Biochemist: The target is the regulatory protein AsnC from Actinomycetes, with this sequence: MRHVDDLDARILLALDADPRATTVALADRLGLARNTVQARLKRLEESGLLREHSRRVAPAALGYPLTALITMSISQRVGQPTQEAILRIPEVVELLVTTGDGDLLARVVARDTTDLHRITNLLLEAPGVVRSNTTIVLQEVQPFSVRSLLRRHAGD

The starting minibinder has this sequence: GRSGVALSVTTDSDGSAVEADLNLFQRGRSISGTLSASSGDDDAENDPLARLRELLSKARSLSEEEREILLDYVELQFDSARRHRRRRRRRRRR

Modelled complex:
């Protein structure tokens, strides 16, 4: 069974609090045997339950401080060619298929408004895209985080 | 909050039609407007960017930087739509 349980959640939360913690330090803090923490971390890393380390990087730190959410209306058939064309755009950092007739939602990061305009044009050039709607993100009140769910799993 | 700004920009795939939809919500009141590059002439008399600037100046929840980002993006989209309309007129003359 491949899921995060209460011990996994406690370990992951401890790493959020101290990302440089050693296995020994985590075990001591959590009241667990060192072998237990080591085995759990190994399983989490090897099982595909954890996302890539790159997901920890804020886009602004890469020089992309402007974020926009762009929905795209698709002319009947959302196919793999449409999605492949959009995903070749490096500034598209997230792409979702939403309910409705082929609608896509992209999270786009840009250097500035000129860069955002260029990216919007690239999206409109993708096969099957007939319209885009852009909303500029003014403030990211909370970045993506599952910390509250981890606390629930940990019994907090 | 008591205040908010919603601005979205819709662009057709041929780049010739751009619409900006603005809603301001302040102290329980709502002001909305739609600004379009596709339906207007090229005259300064109906300058949708000047109207957008006026509407955004009423949005007290926006910083000056945020206001300028929104204006700049809409201007870029409207300028692109004007260029597409000019290309179509030139092709028709050929």
């Amino acid at each position: 069974m491949r899921h995060v349980d209460d011990l996994d959640a406690r370990i992951l939360l401890a790493l959020d609090a101290d990302p440089r913690a050693t296995t020994v330090a985590l075990a001591d803090r959590l009241g667990l045997a060192r072998n237990t923490v080591q085995a759990r971390l190994k399983r989490l890393e090897e099982s595909g339950l954890l996302r890539e380390h790159s997901r920890r990087v804020a886009p602004a730190a890469l020089g992309y401080p402007l974020t926009a959410l762009i929905t795209m209306s698709i002319s009947q058939r959302v196919g793999q060619p449409t999605q492949e064309a959009i995903l070749r755009i490096p500034e598209v950092v997230e792409l979702l298929v939403t309910t409705g007739d082929g609608d896509l939602l992209a999270r786009v990061v840009a250097r500035d408004t000129t860069d955002l305009h260029r990216i919007t044009n690239l999206l409109l050039e993708a096969p099957g895209v007939v319209r885009s709607n852009t909303t500029i993100v003014l403030q990211e009140v909370q970045p993506f985080s599952v910390r509250s769910l981890l606390r629930r799993h940990a019994g907090d | 909050g008591r205040s908010g700004v919603a601005l979205s920009v819709t662009t057709d795939s041929d780049g010739s039609a751009v619409e900006a939809d603005l809603n301001l919500f302040q102290r329980g009141r709502s002001i909305s407007g739609t600004l379009s590059a596709s339906s207007g002439d090229d005259d300064a008399e109906n300058d949708p960017l000047a109207r957008l600037r006026e509407l955004l100046s009423k949005a007290r929840s926006l910083s000056e930087e945020e206001r300028e980002i929104l204006l700049d993006y809409v201007e870029l989209q409207f300028d692109s739509a004007r260029r597409h309309r000019r290309r179509r007129r030139r092709r028709r003359r050929r």

Structural biologist: Every structure and binding outcome here is a computed prediction, not a measurement.

Biochemist: The first round makes the binder replacements V9H/T11Y/D12I. Is predicted binding stronger or weaker?

Structural biologist: Far weaker, so the starting design remains the incumbent. In its first strand, V9 and T11 form backbone hydrogen bonds with target T134 and S132, T11 rests against target L124, and D12 forms a salt bridge with target R131. The variant cannot be placed reliably. Bulkier side chains may disrupt strand pairing, and isoleucine cannot form the salt bridge, but these effects are not separated.

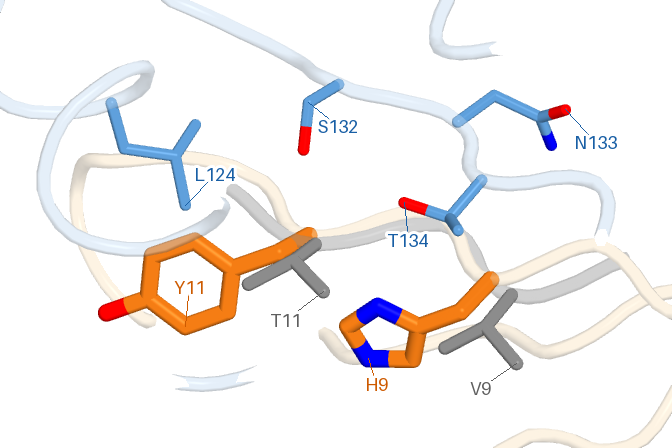
T11Y and V9H near target L124, S132, N133 and T134, with old side chains gray, new ones orange and target residues blue. In every panel, a dashed line is a polar contact in that particular model; the discussion ignores those that don't recur across predictions.

Biochemist: Is L7T likely to reinforce the interaction?

Structural biologist: No, it is predicted to undermine it severely. Binder L7, on the same strand, only grazes target T134 and T135, yet with threonine no dependable binding arrangement emerges. Such light contacts don't explain the loss; perhaps leucine supports the binder's own fold.

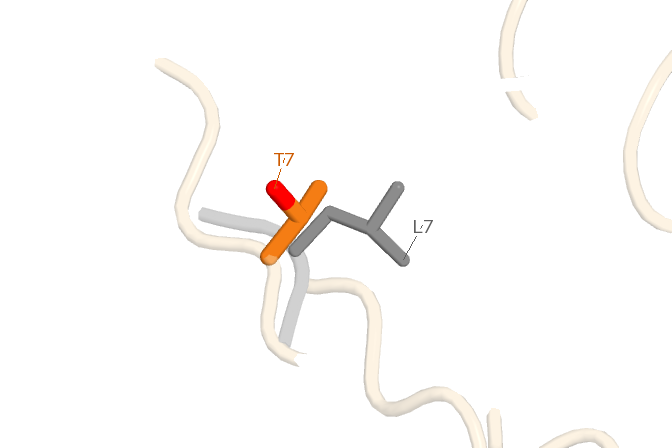
L7T, with no target residue close enough to draw.

Biochemist: Does L7Q/D72I/R83F weaken binding?

Structural biologist: Yes, greatly, in the prediction, and the binder's placement becomes uncertain. In the incumbent's second helix, D72 touches and hydrogen-bonds to target T113, while R83 brushes target H117. Isoleucine cannot make that side-chain bond, though another polar replacement of L7 might be damaging enough alone.

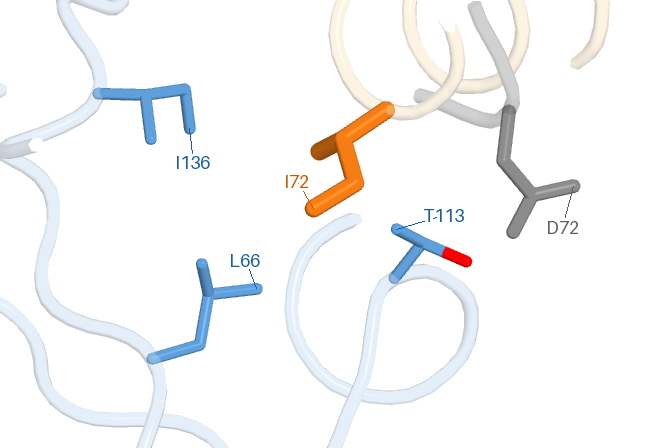
D72I near target L66, T113 and I136.

Biochemist: Is S13A/E66Q worse at binding than the incumbent?

Structural biologist: No, it is predicted to be better, and both replacements carry forward. In a binder loop, A13 keeps serine's backbone hydrogen bond and packing with target V130. In the second helix, Q66 still lies against target L138 and adds a hydrogen bond to its backbone. Glutamine's amide can donate a bond where glutamate cannot, which may help, but neither replacement is tested alone.

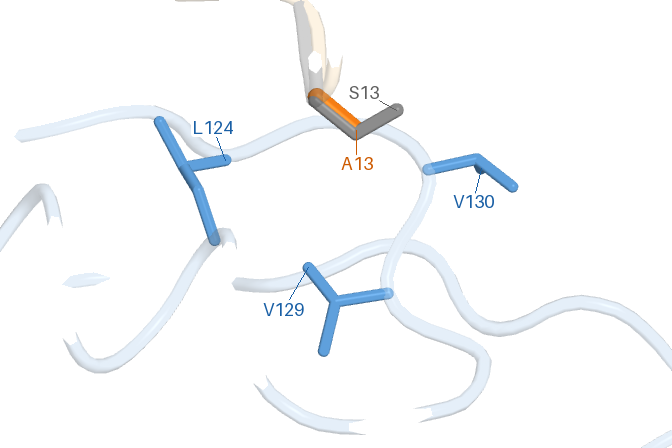
S13A near target L124, V129 and V130.

Biochemist: Stronger or weaker for D72Q/Y73V/S80Q?

Structural biologist: Neither; predicted binding is about equal, so the incumbent stays. Binder Y73, in the second helix, nestles among target T113, L116, H117, T134 and I136, and hydrogen-bonds to target T120 and T134. Valine retains only the I136 contact, which binder I69 loses. However, Q72 preserves the bond to target T113, and A13 gains contact with target L124. Where S80 only skimmed target H117, the longer Q80 packs against it and bonds to both it and target N121. The gains may offset the missing ring.

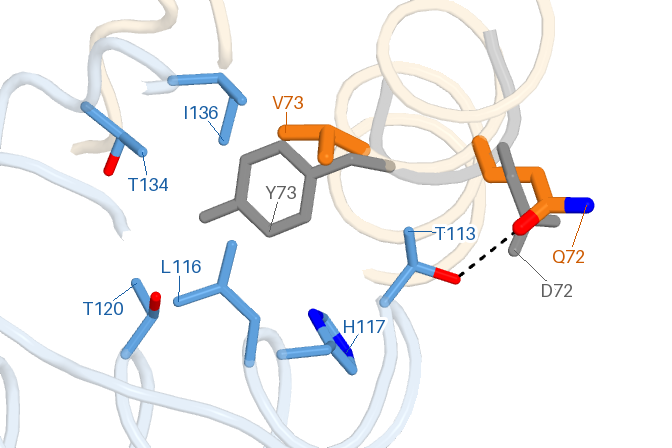
Y73V and D72Q near target T113, L116, H117, T120, T134 and I136.

Biochemist: Should we expect V9Y/T10Q/Y73Q to reinforce the interaction?

Structural biologist: No, expect it to be badly undermined, with no trustworthy model of the complex. In the incumbent, V9 pairs with the target backbone, while T10 leans on target R131 and hydrogen-bonds to target N133. Enlarging both while removing the Y73 ring may disturb the strand and helix contacts together.

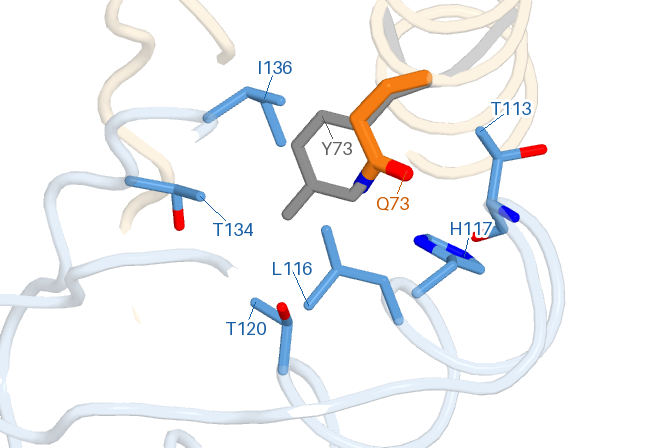
Y73Q near target T113, L116, H117, T120, T134 and I136.

Biochemist: Does D12P weaken binding?

Structural biologist: No, it strengthens predicted binding and joins the incumbent. By this round binder D12 no longer shows its starting salt bridge and only grazes target L124, V130 and R131, as does proline. Binder A13 gains packing against target L124, while T10 loses its packing against target R131. Proline restricts the backbone and may hold the strand's end in a useful shape, though the contacts don't settle this.

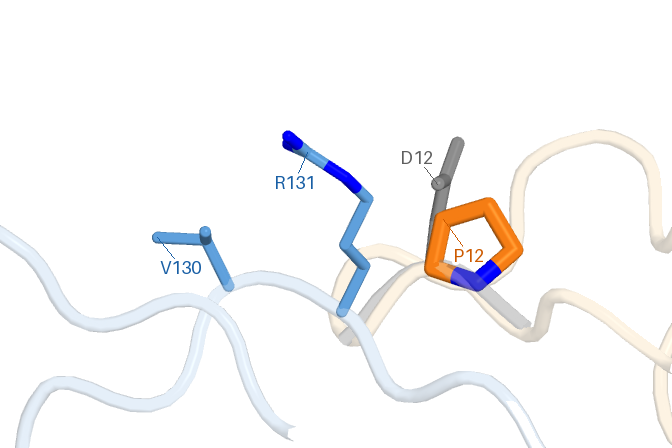
D12P near target V130 and R131.

Biochemist: Is S8A/T11S/I69R a poorer binder than the incumbent?

Structural biologist: Yes, it is predicted to be worse. On the binder strand, alanine removes S8's hydrogen bond to target N133. S11 keeps the backbone bond to target S132 but, lacking threonine's methyl group, loses contact with target L124. On the helix, R69 still touches target T113 but trades target I136 for target L66. Any of these losses could matter.

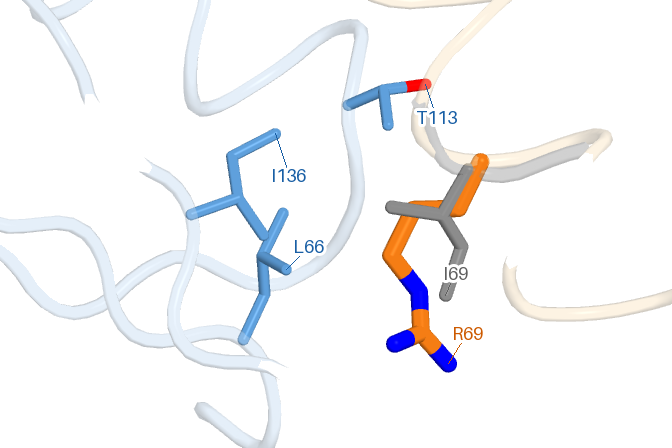
I69R near target L66, T113 and I136.

Biochemist: Which word fits binding with D42E, stronger or weaker?

Structural biologist: Neither; it is computed to be about equal, and is not kept. This binder loop position retains its negative charge and makes no lasting target contact with either side chain.

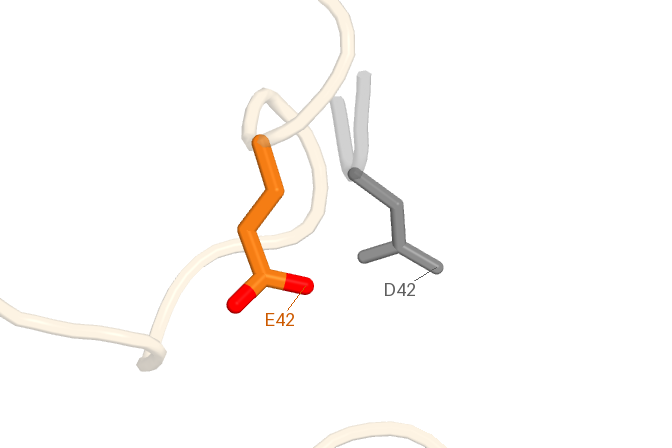
D42E, with no target residue near enough to show.

Biochemist: Is G15M/Q77R/R89E likely to reinforce the interaction?

Structural biologist: Yes, that is the prediction, and all three enter the incumbent. In the second helix, Q77 hydrogen-bonded to target H117. Arginine keeps that bond, adds one to target N121 and lies along target H117 and T120. Its reach and hydrogen-bond donors make it a plausible cause, since binder positions 15 and 89 have no stable target contact before or after, but it is not isolated. Binder T10 also regains its packing with target R131, while A13 loses target L124.

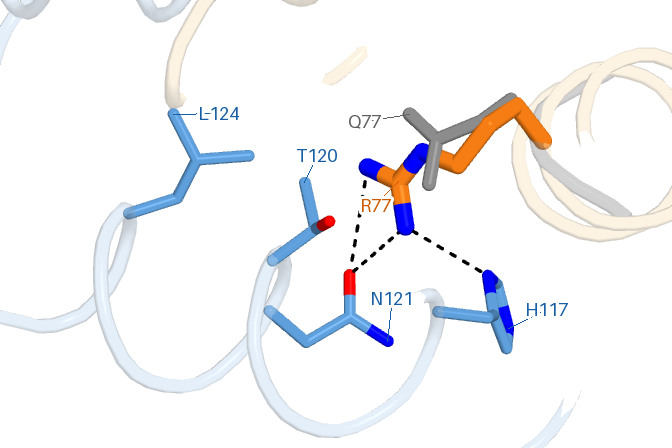
Q77R near target H117, T120, N121 and L124.

Biochemist: Does T11Q weaken binding?

Structural biologist: Yes, in the model it does. Binder Q11 retains both the contact with target L124 and the backbone bond to target S132. Elsewhere, Y73 loses its packing against target H117, while R77 gains a bond to that residue's backbone. The local contacts don't explain the decline; short, branched threonine may simply suit a strand better than flexible glutamine.

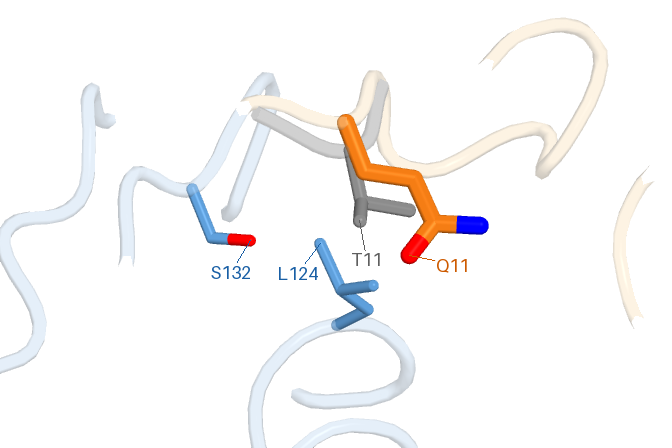
T11Q near target L124 and S132.

Biochemist: Does the R88L variant bind worse than the incumbent?

Structural biologist: No, it is predicted to be equivalent, and the incumbent stands. Neither arginine nor leucine consistently reaches the target from this far along the second helix.

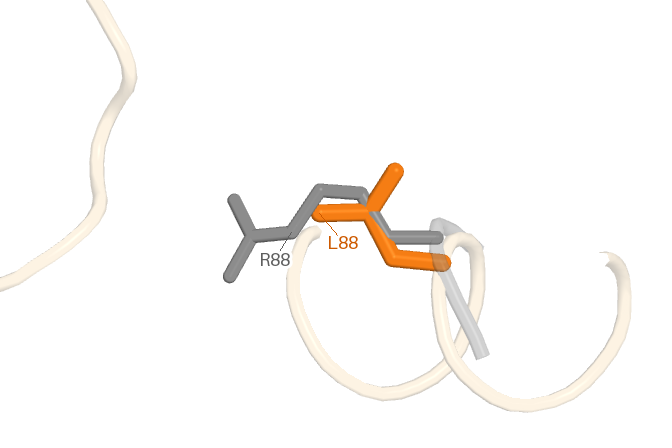
R88L, with no target residue within drawing distance.

Biochemist: Is binding stronger or weaker with T11Q/D79E?

Structural biologist: Weaker, as modelled. Q11 again keeps threonine's contacts, and binder R77 adds the bond to target H117's backbone. Helix position 79 has no persistent target contact as either acid, so T11Q, unfavorable alone, is the likelier cause. Binder Y73 keeps its H117 packing here, suggesting that losing it is not the whole explanation.

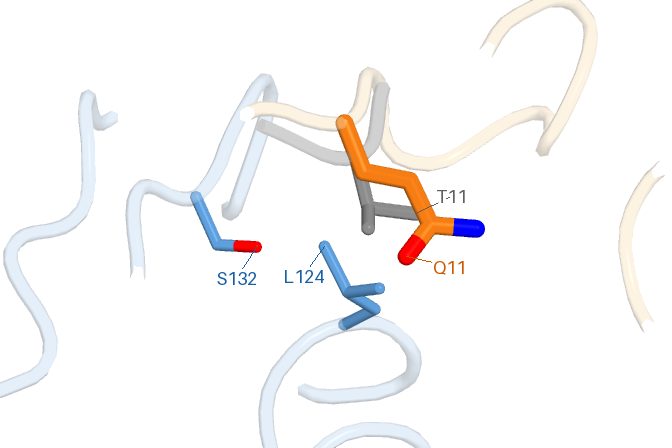
T11Q beside target L124 and S132.

Biochemist: Would R90A reinforce the interaction?

Structural biologist: No, it is expected to leave it about as is, and is not adopted. Position 90, late in the second helix, makes no steady contact with the target either way, so its charge appears dispensable.

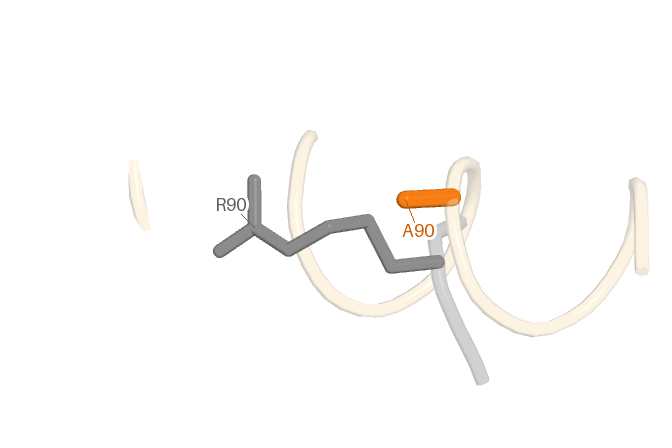
R90A, with no target residue close enough to appear.

Biochemist: Does A6S/T11Q/R90A weaken binding?

Structural biologist: Yes, predicted binding falls. Binder positions 6 and 90 have no regular target partners before or after, and Q11 keeps the existing ones. Binder D72 and R77 gain hydrogen bonds to target T113 and the H117 backbone, respectively, while Y73 loses its H117 packing. T11Q is again the probable cause, and the extra bonds don't rescue it.

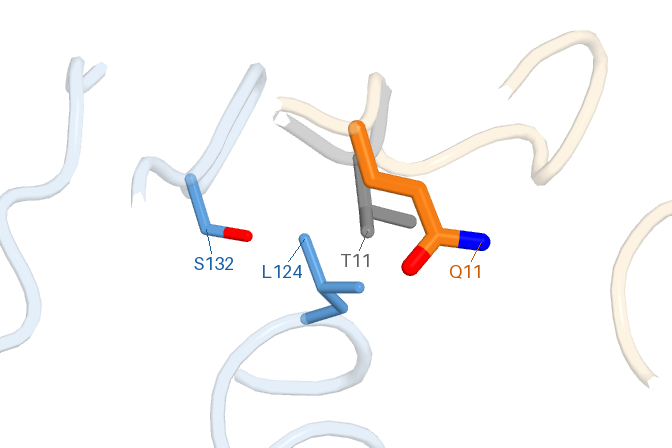
T11Q with target L124 and S132.

Biochemist: Is T11Q/S63T worse at binding than the incumbent?

Structural biologist: Yes, it is computed to be worse. Binder loop position 63 stays out of sustained target contact, and the changes around target H117 match those with T11Q alone. That points once more to the glutamine.

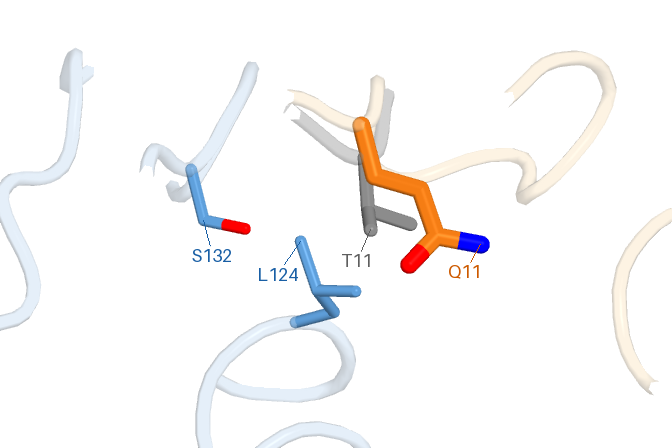
T11Q alongside target L124 and S132.

Biochemist: Stronger or weaker with Y73Q/R77T?

Structural biologist: Weaker, by prediction, so the incumbent stays. Binder Q73 touches target I136 and bonds to target T134's backbone, but covers much less surface than tyrosine. T77 scarcely reaches target H117 and loses arginine's hydrogen bonds, while binder I69 loses contact with target I136. The smaller side chains probably leave the target helix poorly covered, though their effects are not separated.

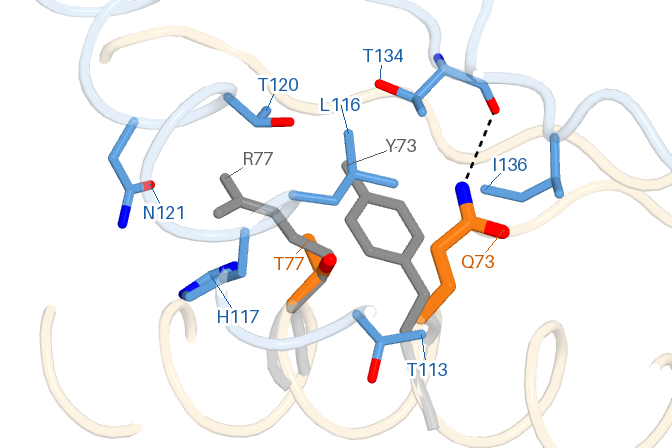
Y73Q and R77T near target T113, L116, H117, T120, N121, T134 and I136.

Biochemist: Which design is best overall?

Structural biologist: The one carrying D12P/S13A/G15M/E66Q/Q77R/R89E, which has a confidently modelled interface and is predicted to bind far better than the start. Its sequence is: GRSGVALSVTTPADMSAVEADLNLFQRGRSISGTLSASSGDDDAENDPLARLRELLSKARSLSEEQREILLDYVELRFDSARRHRRRRERRRRR

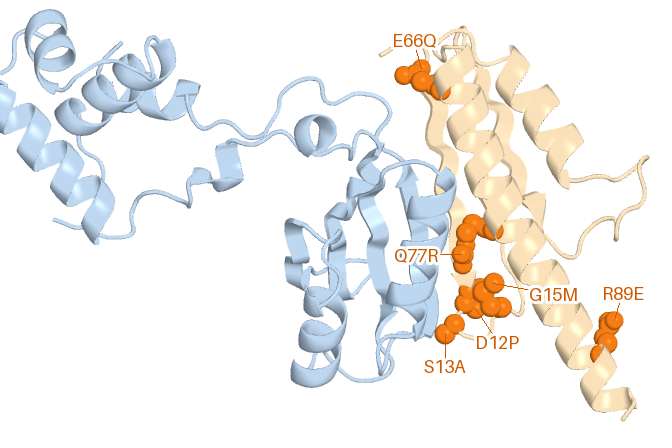
The whole final complex, with the target pale blue, the binder pale orange and side chains that differ from the start as orange spheres.

Biochemist: What does this target want from a binder?

Structural biologist: The predictions favor a strand that pairs with the target's own, with a helix alongside. Binder V9, T11 and the loop residue A13 make backbone bonds to target T134, S132 and V130. Small hydroxyl side chains at binder positions 8 and 10 bond to target N133, threonine at 11 meets target L124, and proline is favored over aspartate at 12.

On the binder helix, the favored design puts hydrophobic I69 and L70 against target I136, and L76 against target T113 and H117. Y73 spans the target's helix and strand with its ring and hydroxyl. Long hydrogen-bond donors, Q66 and R77, reach target L138's backbone and target H117 and N121, respectively, although each arrives with other replacements.

The predictions argue against polar replacements of binder L7, glutamine at 11, several bulky strand replacements together, and shrinking positions 73 and 77 at once. Single replacements away from the interface, at 42, 88 and 90, offer no clear predicted gain.